Scientist: The target is an RNase H type-1 domain-containing protein from Nitrososphaerota.

Target sequence: MIRYGVRLSSITIDADGSPSGYIAWYNHSTGEPGIKILRPPARNEKYGVQRMEMLAIYFAIVKNQRQISMLASSQKRKQIVVNIRSDSKTCIEQLQGISKVRDAVLQRICTSIRKLLDRMPYMIIFNYLERARNHAGLLLERRRRKEIEEDLMHRYQKQYYYSSASGFMMMNHYYSGSLATA

Starting minibinder: EIWAAIEDGDITEEEIKEIEKAFKDLMESPDADDLSPKEKEEYLAKKFKDYEVVVSISIDGWAVYTFKKK

Computed backbone of the complex, before any changes:
Amino acid sequence: MIRYGVRLSSITIDADGSPSGYIAWYNHSTGEPGIKILRPPARNEKYGVQRMEMLAIYFAIVKNQRQISMLASSQKRKQIVVNIRSDSKTCIEQLQGISKVRDAVLQRICTSIRKLLDRMPYMIIFNYLERARNHAGLLLERRRRKEIEEDLMHRYQKQYYYSSASGFMMMNHYYSGSLATA
Amino acid sequence: EIWAAIEDGDITEEEIKEIEKAFKDLMESPDADDLSPKEKEEYLAKKFKDYEVVVSISIDGWAVYTFKKK
Repeated sequence: MIRYGVRLSSITIDADGSPSGYIAWYNHSTGEPGIKILRPPARNEKYGVQRMEMLAIYFAIVKNQRQISMLASSQKRKQIVVNIRSDSKTCIEQLQGISKVRDAVLQRICTSIRKLLDRMPYMIIFNYLERARNHAGLLLERRRRKEIEEDLMHRYQKQYYYSSASGFMMMNHYYSGSLATA
Repeated sequence: EIWAAIEDGDITEEEIKEIEKAFKDLMESPDADDLSPKEKEEYLAKKFKDYEVVVSISIDGWAVYTFKKK
């Protein structure tokens, strides 16, 4: 057996989905992150998390499609590979054709991904990436932590304001947006 | 940038040299930029019919062409 390796020009994009409906991607070639908020799956939905992970992959492709097309046009387009990485081994193996897709919604998402690939003049590959190295997952963790800290600061300021401004002001306690901890 | 790895088998030094030359000629050709890794795989498979030729893309961005004698 003989093997020869040739270096390709590559574009690497990490993707991550969560049960909270937050999905993210990170483009290592541009340094540009992205986050999108989808409707979260129901708590008892059997494939809910897998659907979020697959949608993260779909949007990683869609949201970077213009930049990928521009780079492919400015370079030798057939020498470009787009490497999409995820910490969902199941989703990666399903996109690689190694695992069967049983869920009808996942099948529709996979079909949508394959339609995107059919329109592209360059190669797209899917690879597993362990969770600790997934930059999209790290972005989601940072965003979540920052939102928790900002919510705590707002609650602290509201409590201080109430204790200092006895009876002076009717406060609107309705927070726009969710205070969910998930 | 190119690397090669050869495992033990029924592949003669003459066959290795022929495959290496054809591989380098293809990859260094002016036309190489117009061919995808899959198209290059198909070209090499047609040229070396005694071999199963498969391309794979590594996580590090290498196109790895594997020649396995049938």

Colleague: All structures and binding changes here are computed predictions, unconfirmed by measurement.

Scientist: The first trial makes A4I, I6L and Y65Q. In the binder's first strand, A4 touches target Y4 and I6 touches target I2; in its third strand, Y65 forms a backbone hydrogen bond with target Y4. Do these replacements weaken or strengthen binding?

Colleague: They weaken predicted binding, so the starting design remains the parent sequence. No reliable bound arrangement emerges, leaving the cause unclear.

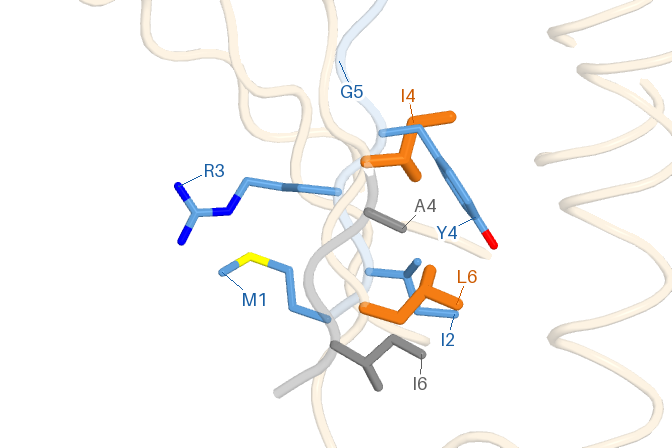
A4I and I6L overlaid on the parent's pose by target M1 to G5, with old side chains gray, new ones orange and target residues blue. Each close-up shows one of several predicted models, with close polar atoms joined by dashes; the discussion ignores those that don't recur across predictions.

Scientist: Next come A4S and A63T. Binder A4 touches target Y4, while third-strand A63 pairs with the backbone of target V6 and touches L8. Is binding unaffected?

Colleague: No, it is predicted to drop. Both replacements add a hydroxyl, which can be costly to bury, but without a dependable pose I cannot blame either.

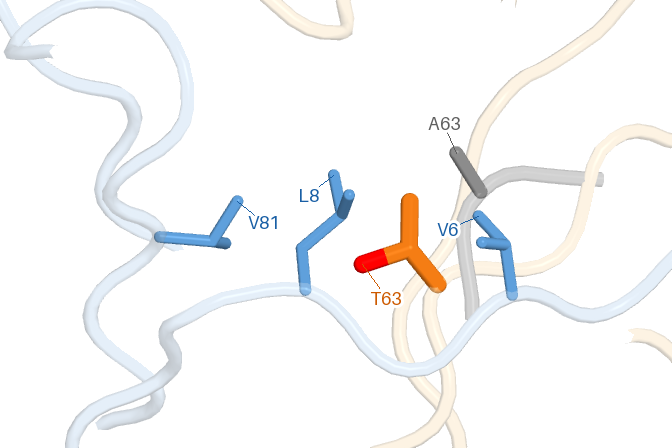
A63T beside target V6, L8 and V81.

Scientist: Are E7Y and F67V bad news? Binder E7, in the first strand, hydrogen-bonds to and touches target M1 and forms a salt bridge with R3. Third-strand F67 pairs with target I2 and rests against Y4.

Colleague: Yes, bad news for predicted binding. The placement is uncertain, but tyrosine cannot supply the salt bridge and valine offers less packing surface, so either could contribute.

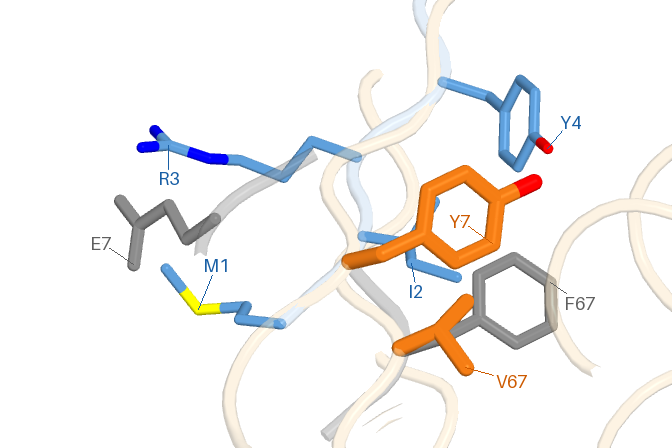
E7Y and F67V overlaid on the parent's pose by target M1 to Y4.

Scientist: Now I19F, E39D and G61D. Binder I19, in the first helix, grazes target I2 and Y4; second-helix E39 forms a salt bridge with target K78; third-strand G61 bonds to the backbone of target L8. Weaker or stronger?

Colleague: Weaker in the prediction, with no trustworthy pose. Shortening the acid or crowding the other two sites might be responsible.

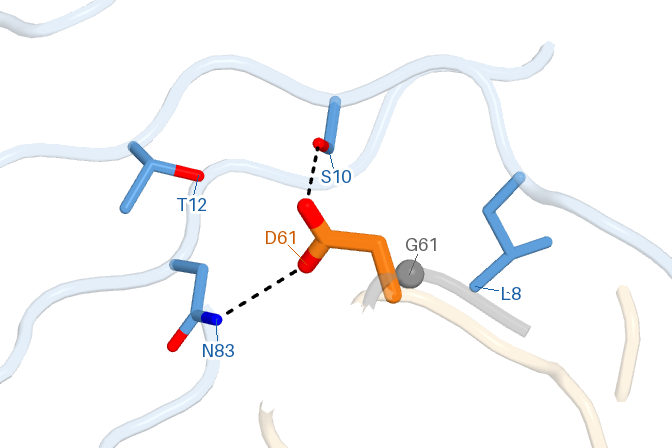
G61D beside target L8, S10, T12 and N83.

Scientist: Would A63T with Y65F leave binding unchanged? These third-strand residues pair with target V6 and Y4, respectively, and A63 also touches target L8.

Colleague: No, predicted binding rises, and this becomes the parent sequence. Both positions keep those contacts. Binder P37 gains packing against target K78, V81 and M123, while binder E1 and G61 lose their backbone bonds and I57 leaves target M123. Threonine suits strands, and phenylalanine sheds a hydroxyl, so together they may seat the strand better.

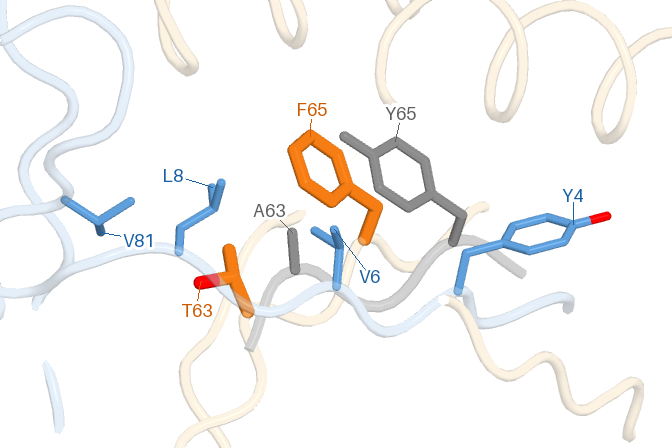
A63T and Y65F beside target Y4, V6, L8 and V81.

Scientist: Do W3T and P37L hurt? First-strand W3 lies against target R3 and G5, with a backbone bond to G5. Second-helix P37 touches target L8, K78, Q79, V81 and M123.

Colleague: They neither hurt nor help predicted binding appreciably, so the parent sequence stays. Binder T3 keeps only the backbone bond, and L37 touches just target L8 and M123. Binder M27 and K38 also lose some packing, but M27 and D33 now reach target R77, the latter through a salt bridge, which may compensate.

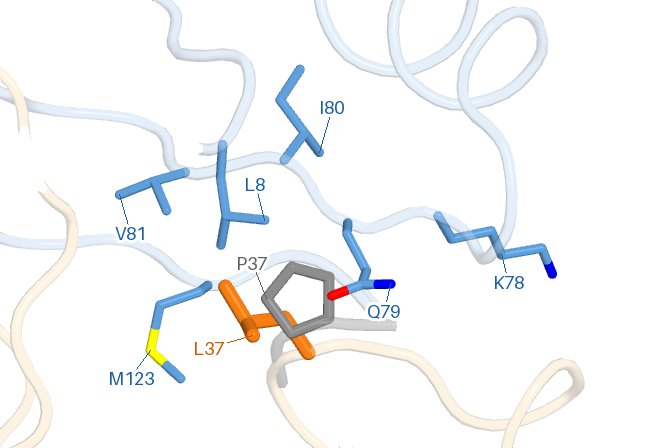
P37L beside target L8, K78 to V81, and M123.

Scientist: Which way do I6K, D33H and F65L move binding? Binder I6 touches target I2, loop residue D33 has a backbone hydrogen bond to target K78, and F65 pairs with target Y4.

Colleague: Toward much weaker predicted binding, with no settled complex. A charged lysine may suit the target's nonpolar I2 poorly, although the other replacements could matter too.

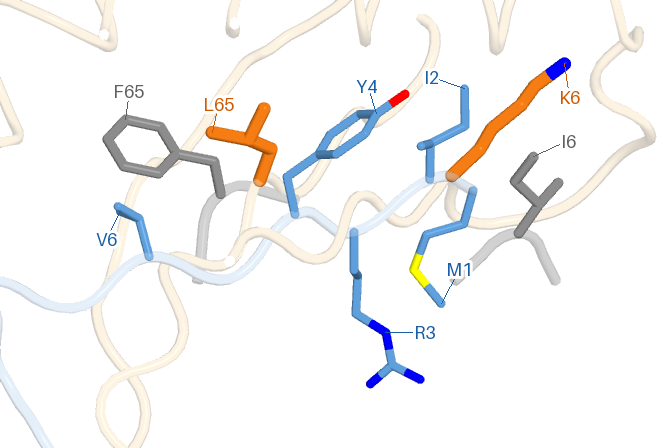
I6K and F65L overlaid on the parent's pose by target M1 to Y4 and V6.

Scientist: Take D34L, W62S and T63I. Binder loop residue D34 has a backbone bond to target K78. In the third strand, W62 covers target G5, V6 and R7, while T63 pairs with target V6 and touches L8. Does binding hold steady?

Colleague: No, it is expected to fall sharply. The new contacts are unresolved, but serine cannot match tryptophan's broad surface, which is one plausible cause.

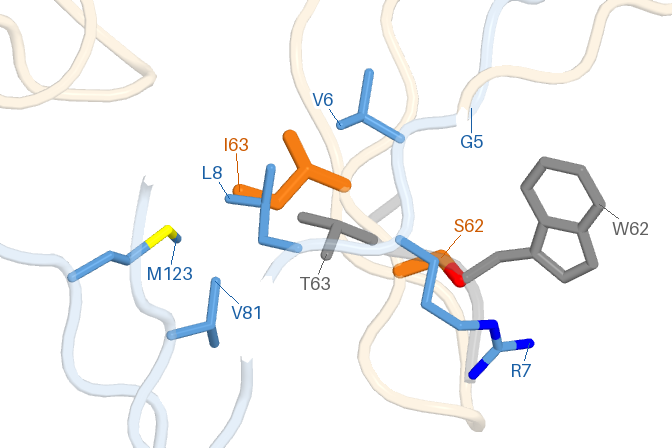
T63I and W62S beside target G5 to L8, V81 and M123.

Scientist: Are I2L, F23Y and D34V bad news? Binder I2, near the chain's start, brushes target Y4, G5 and V6. First-helix F23 sits against target Y4 and V6, and D34 bonds to target K78.

Colleague: Yes, very bad for modelled binding, and no convincing pose appears. Tyrosine might push a hydroxyl into nonpolar packing, or valine might strain the loop.

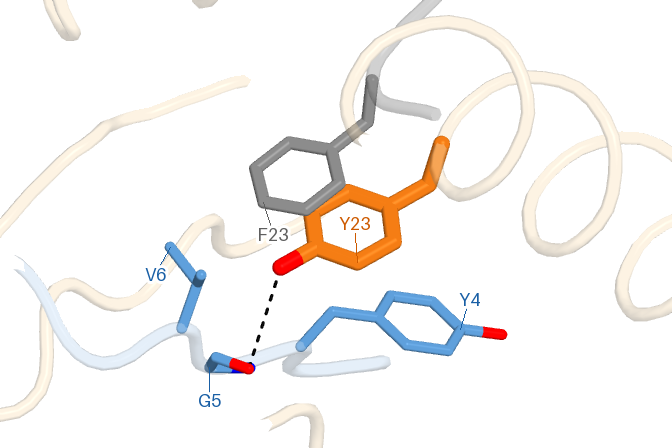
F23Y beside target Y4, G5 and V6.

Scientist: Then F23L, K38G and F67I. Both binder phenylalanines touch target Y4, with F23 also meeting target V6 and F67 pairing with target I2. Second-helix K38 hydrogen-bonds to the backbones of target L117 and M120 and lies along Y122 and M123. Weaker or stronger?

Colleague: Far weaker, as computed, with no clear docking. Glycine removes lysine's reach and can loosen a helix, and two aromatic rings disappear beside target Y4. Any of these losses could matter.

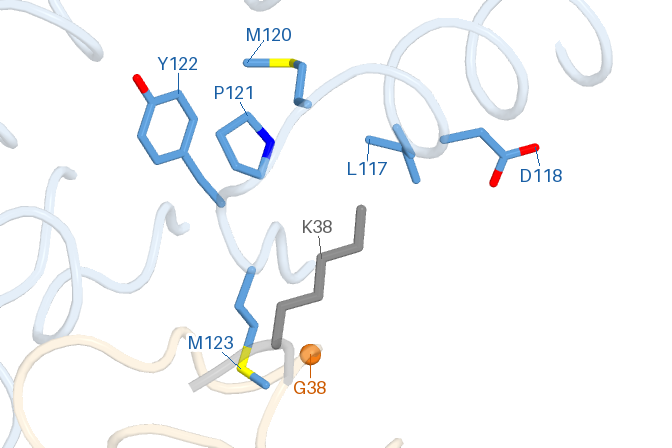
K38G overlaid on the parent's pose by target L117, D118 and M120 to M123.

Scientist: Would M27N and T63V leave binding alone? First-helix M27 touches target V6, and binder T63 bonds to that residue's backbone and touches target L8.

Colleague: No, predicted binding drops steeply, leaving no reliable contacts to inspect. Asparagine may be too short and polar for target V6. Valine resembles threonine in shape, but the missing hydroxyl could also count.

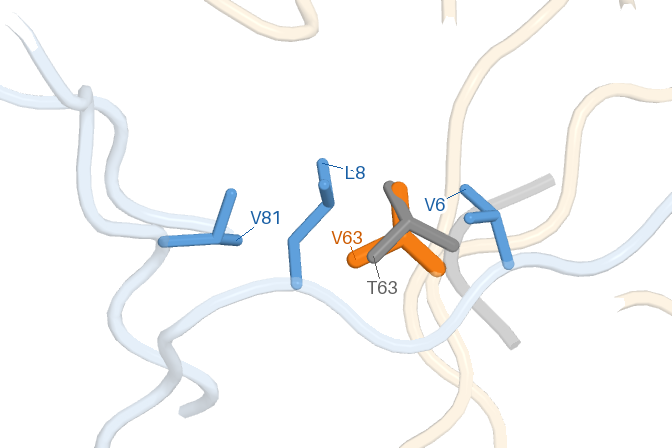
T63V beside target V6, L8 and V81.

Scientist: Do I6Y, K38V and V55L do harm? Binder I6 touches target I2, K38 engages target L117, M120, Y122 and M123, and second-strand V55 touches target M123 and I125.

Colleague: Yes, great harm to predicted binding. The pose is uncertain, but valine cannot reproduce lysine's side-chain hydrogen bonds, and the two larger residues may crowd their neighbours.

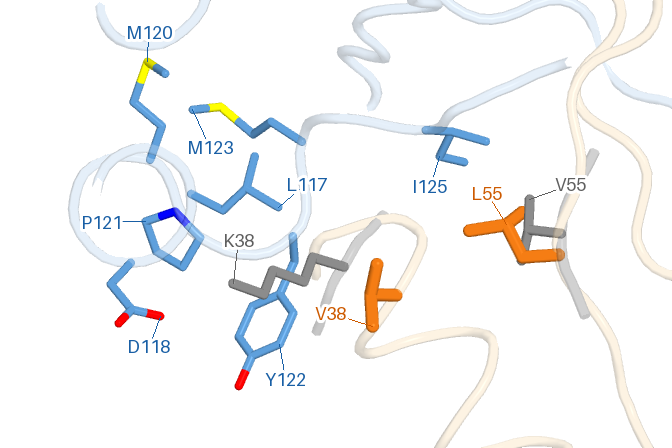
K38V and V55L beside target L117, D118, M120 to M123, and I125.

Scientist: Consider A4S, D34Q and L35P. Binder A4 touches target Y4; in the loop, D34 bonds to target K78, and L35 only skims target K78 and Q79. Does binding weaken or strengthen?

Colleague: It is predicted to strengthen, and all three join the parent sequence. Binder S4 still touches target Y4. Binder Q34 and P35 both form backbone bonds to target Q79, with Q34 also packing there, while P37 loses target K78. Proline may steady the loop in a useful shape. A4S has now appeared in both a loss and a gain, so its own contribution is unclear.

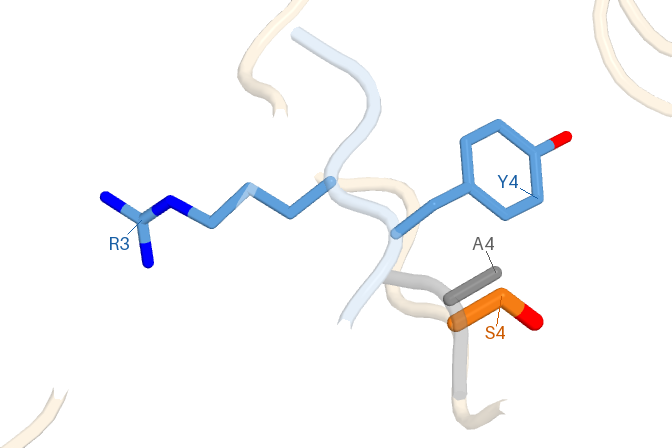
A4S beside target R3 and Y4.

Scientist: Is binding unaffected by I2Y, S4F and I6W? Binder I2 grazes target Y4 and G5, S4 touches target Y4, and I6 touches target I2.

Colleague: No, computed binding falls a long way, and no credible pose remains. Three bulky aromatics may keep this stretch from lying alongside the target's strand.

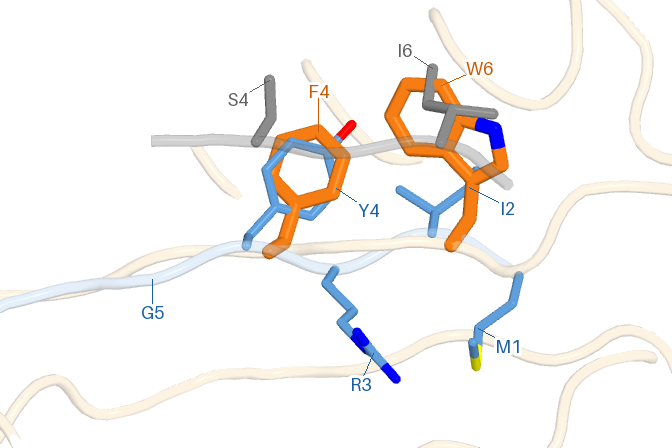
I6W and S4F overlaid on the parent's pose by target M1 to G5.

Scientist: Are I11E, M27I and E41Q bad news? Binder loop residue I11 touches target M1 and I2, M27 now only brushes target V6, and second-helix E41 rests against target M123.

Colleague: No, good news for predicted binding, and all three are kept. Binder E11 hydrogen-bonds to the backbone of target M1 while still touching I2. Binder I27 packs against target V6, and Q41 retains target M123. Binder I16 and F67 also gain packing on target I2. The added bond and closer nonpolar fit may both help.

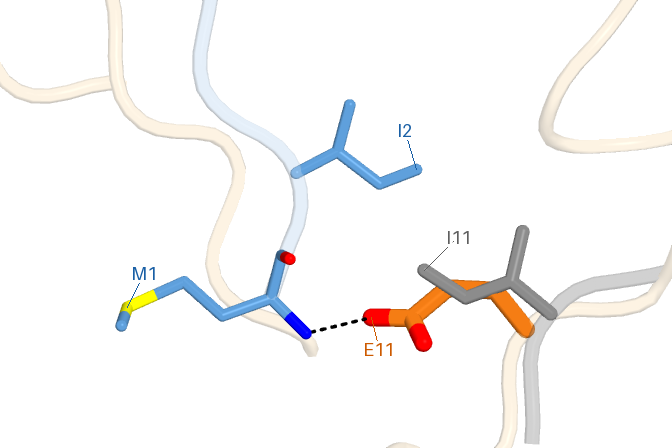
I11E beside target M1 and I2.

Scientist: Which design is best overall?

Colleague: That one, with far better predicted binding than the start. It carries A4S, I11E, M27I, D34Q, L35P, E41Q, A63T and Y65F.

Final sequence: EIWSAIEDGDETEEEIKEIEKAFKDLIESPDADQPSPKEKQEYLAKKFKDYEVVVSISIDGWTVFTFKKK

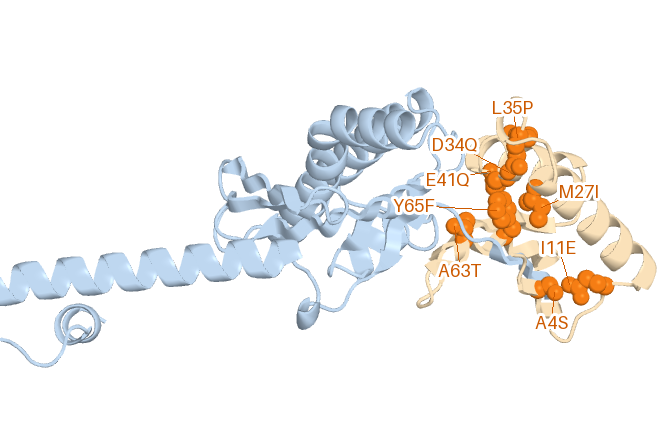
The final complex, with the target pale blue, the binder pale orange and side chains that differ from the start as orange spheres.

Scientist: What does this target want from a binder?

Colleague: The predictions favor backbone pairing with target M1 to V6 through two binder strands, using positions 3, 5 and 7 and positions 63, 65 and 67. Around that pairing, they favor nonpolar side chains at binder I6, I16, F23, I27 and F67 against target I2, Y4 and V6, along with broad W62, a small residue at 4, and T63 with F65. Binder P37, V55 and I57 cover the target patch of L8, V81, M123 and I125.

Polar groups are favored where they find partners: binder E7 with target R3, E11 with target M1, and long K38 with the backbones of target L117 and M120. The binder's Q34 and P35 loop holds target Q79.

The predictions disfavor combinations that crowd the first strand, put charge at binder position 6, shorten K38, shrink the interface aromatics or add polarity against target V6. Because every trial combines replacements, these preferences for individual positions remain inferences.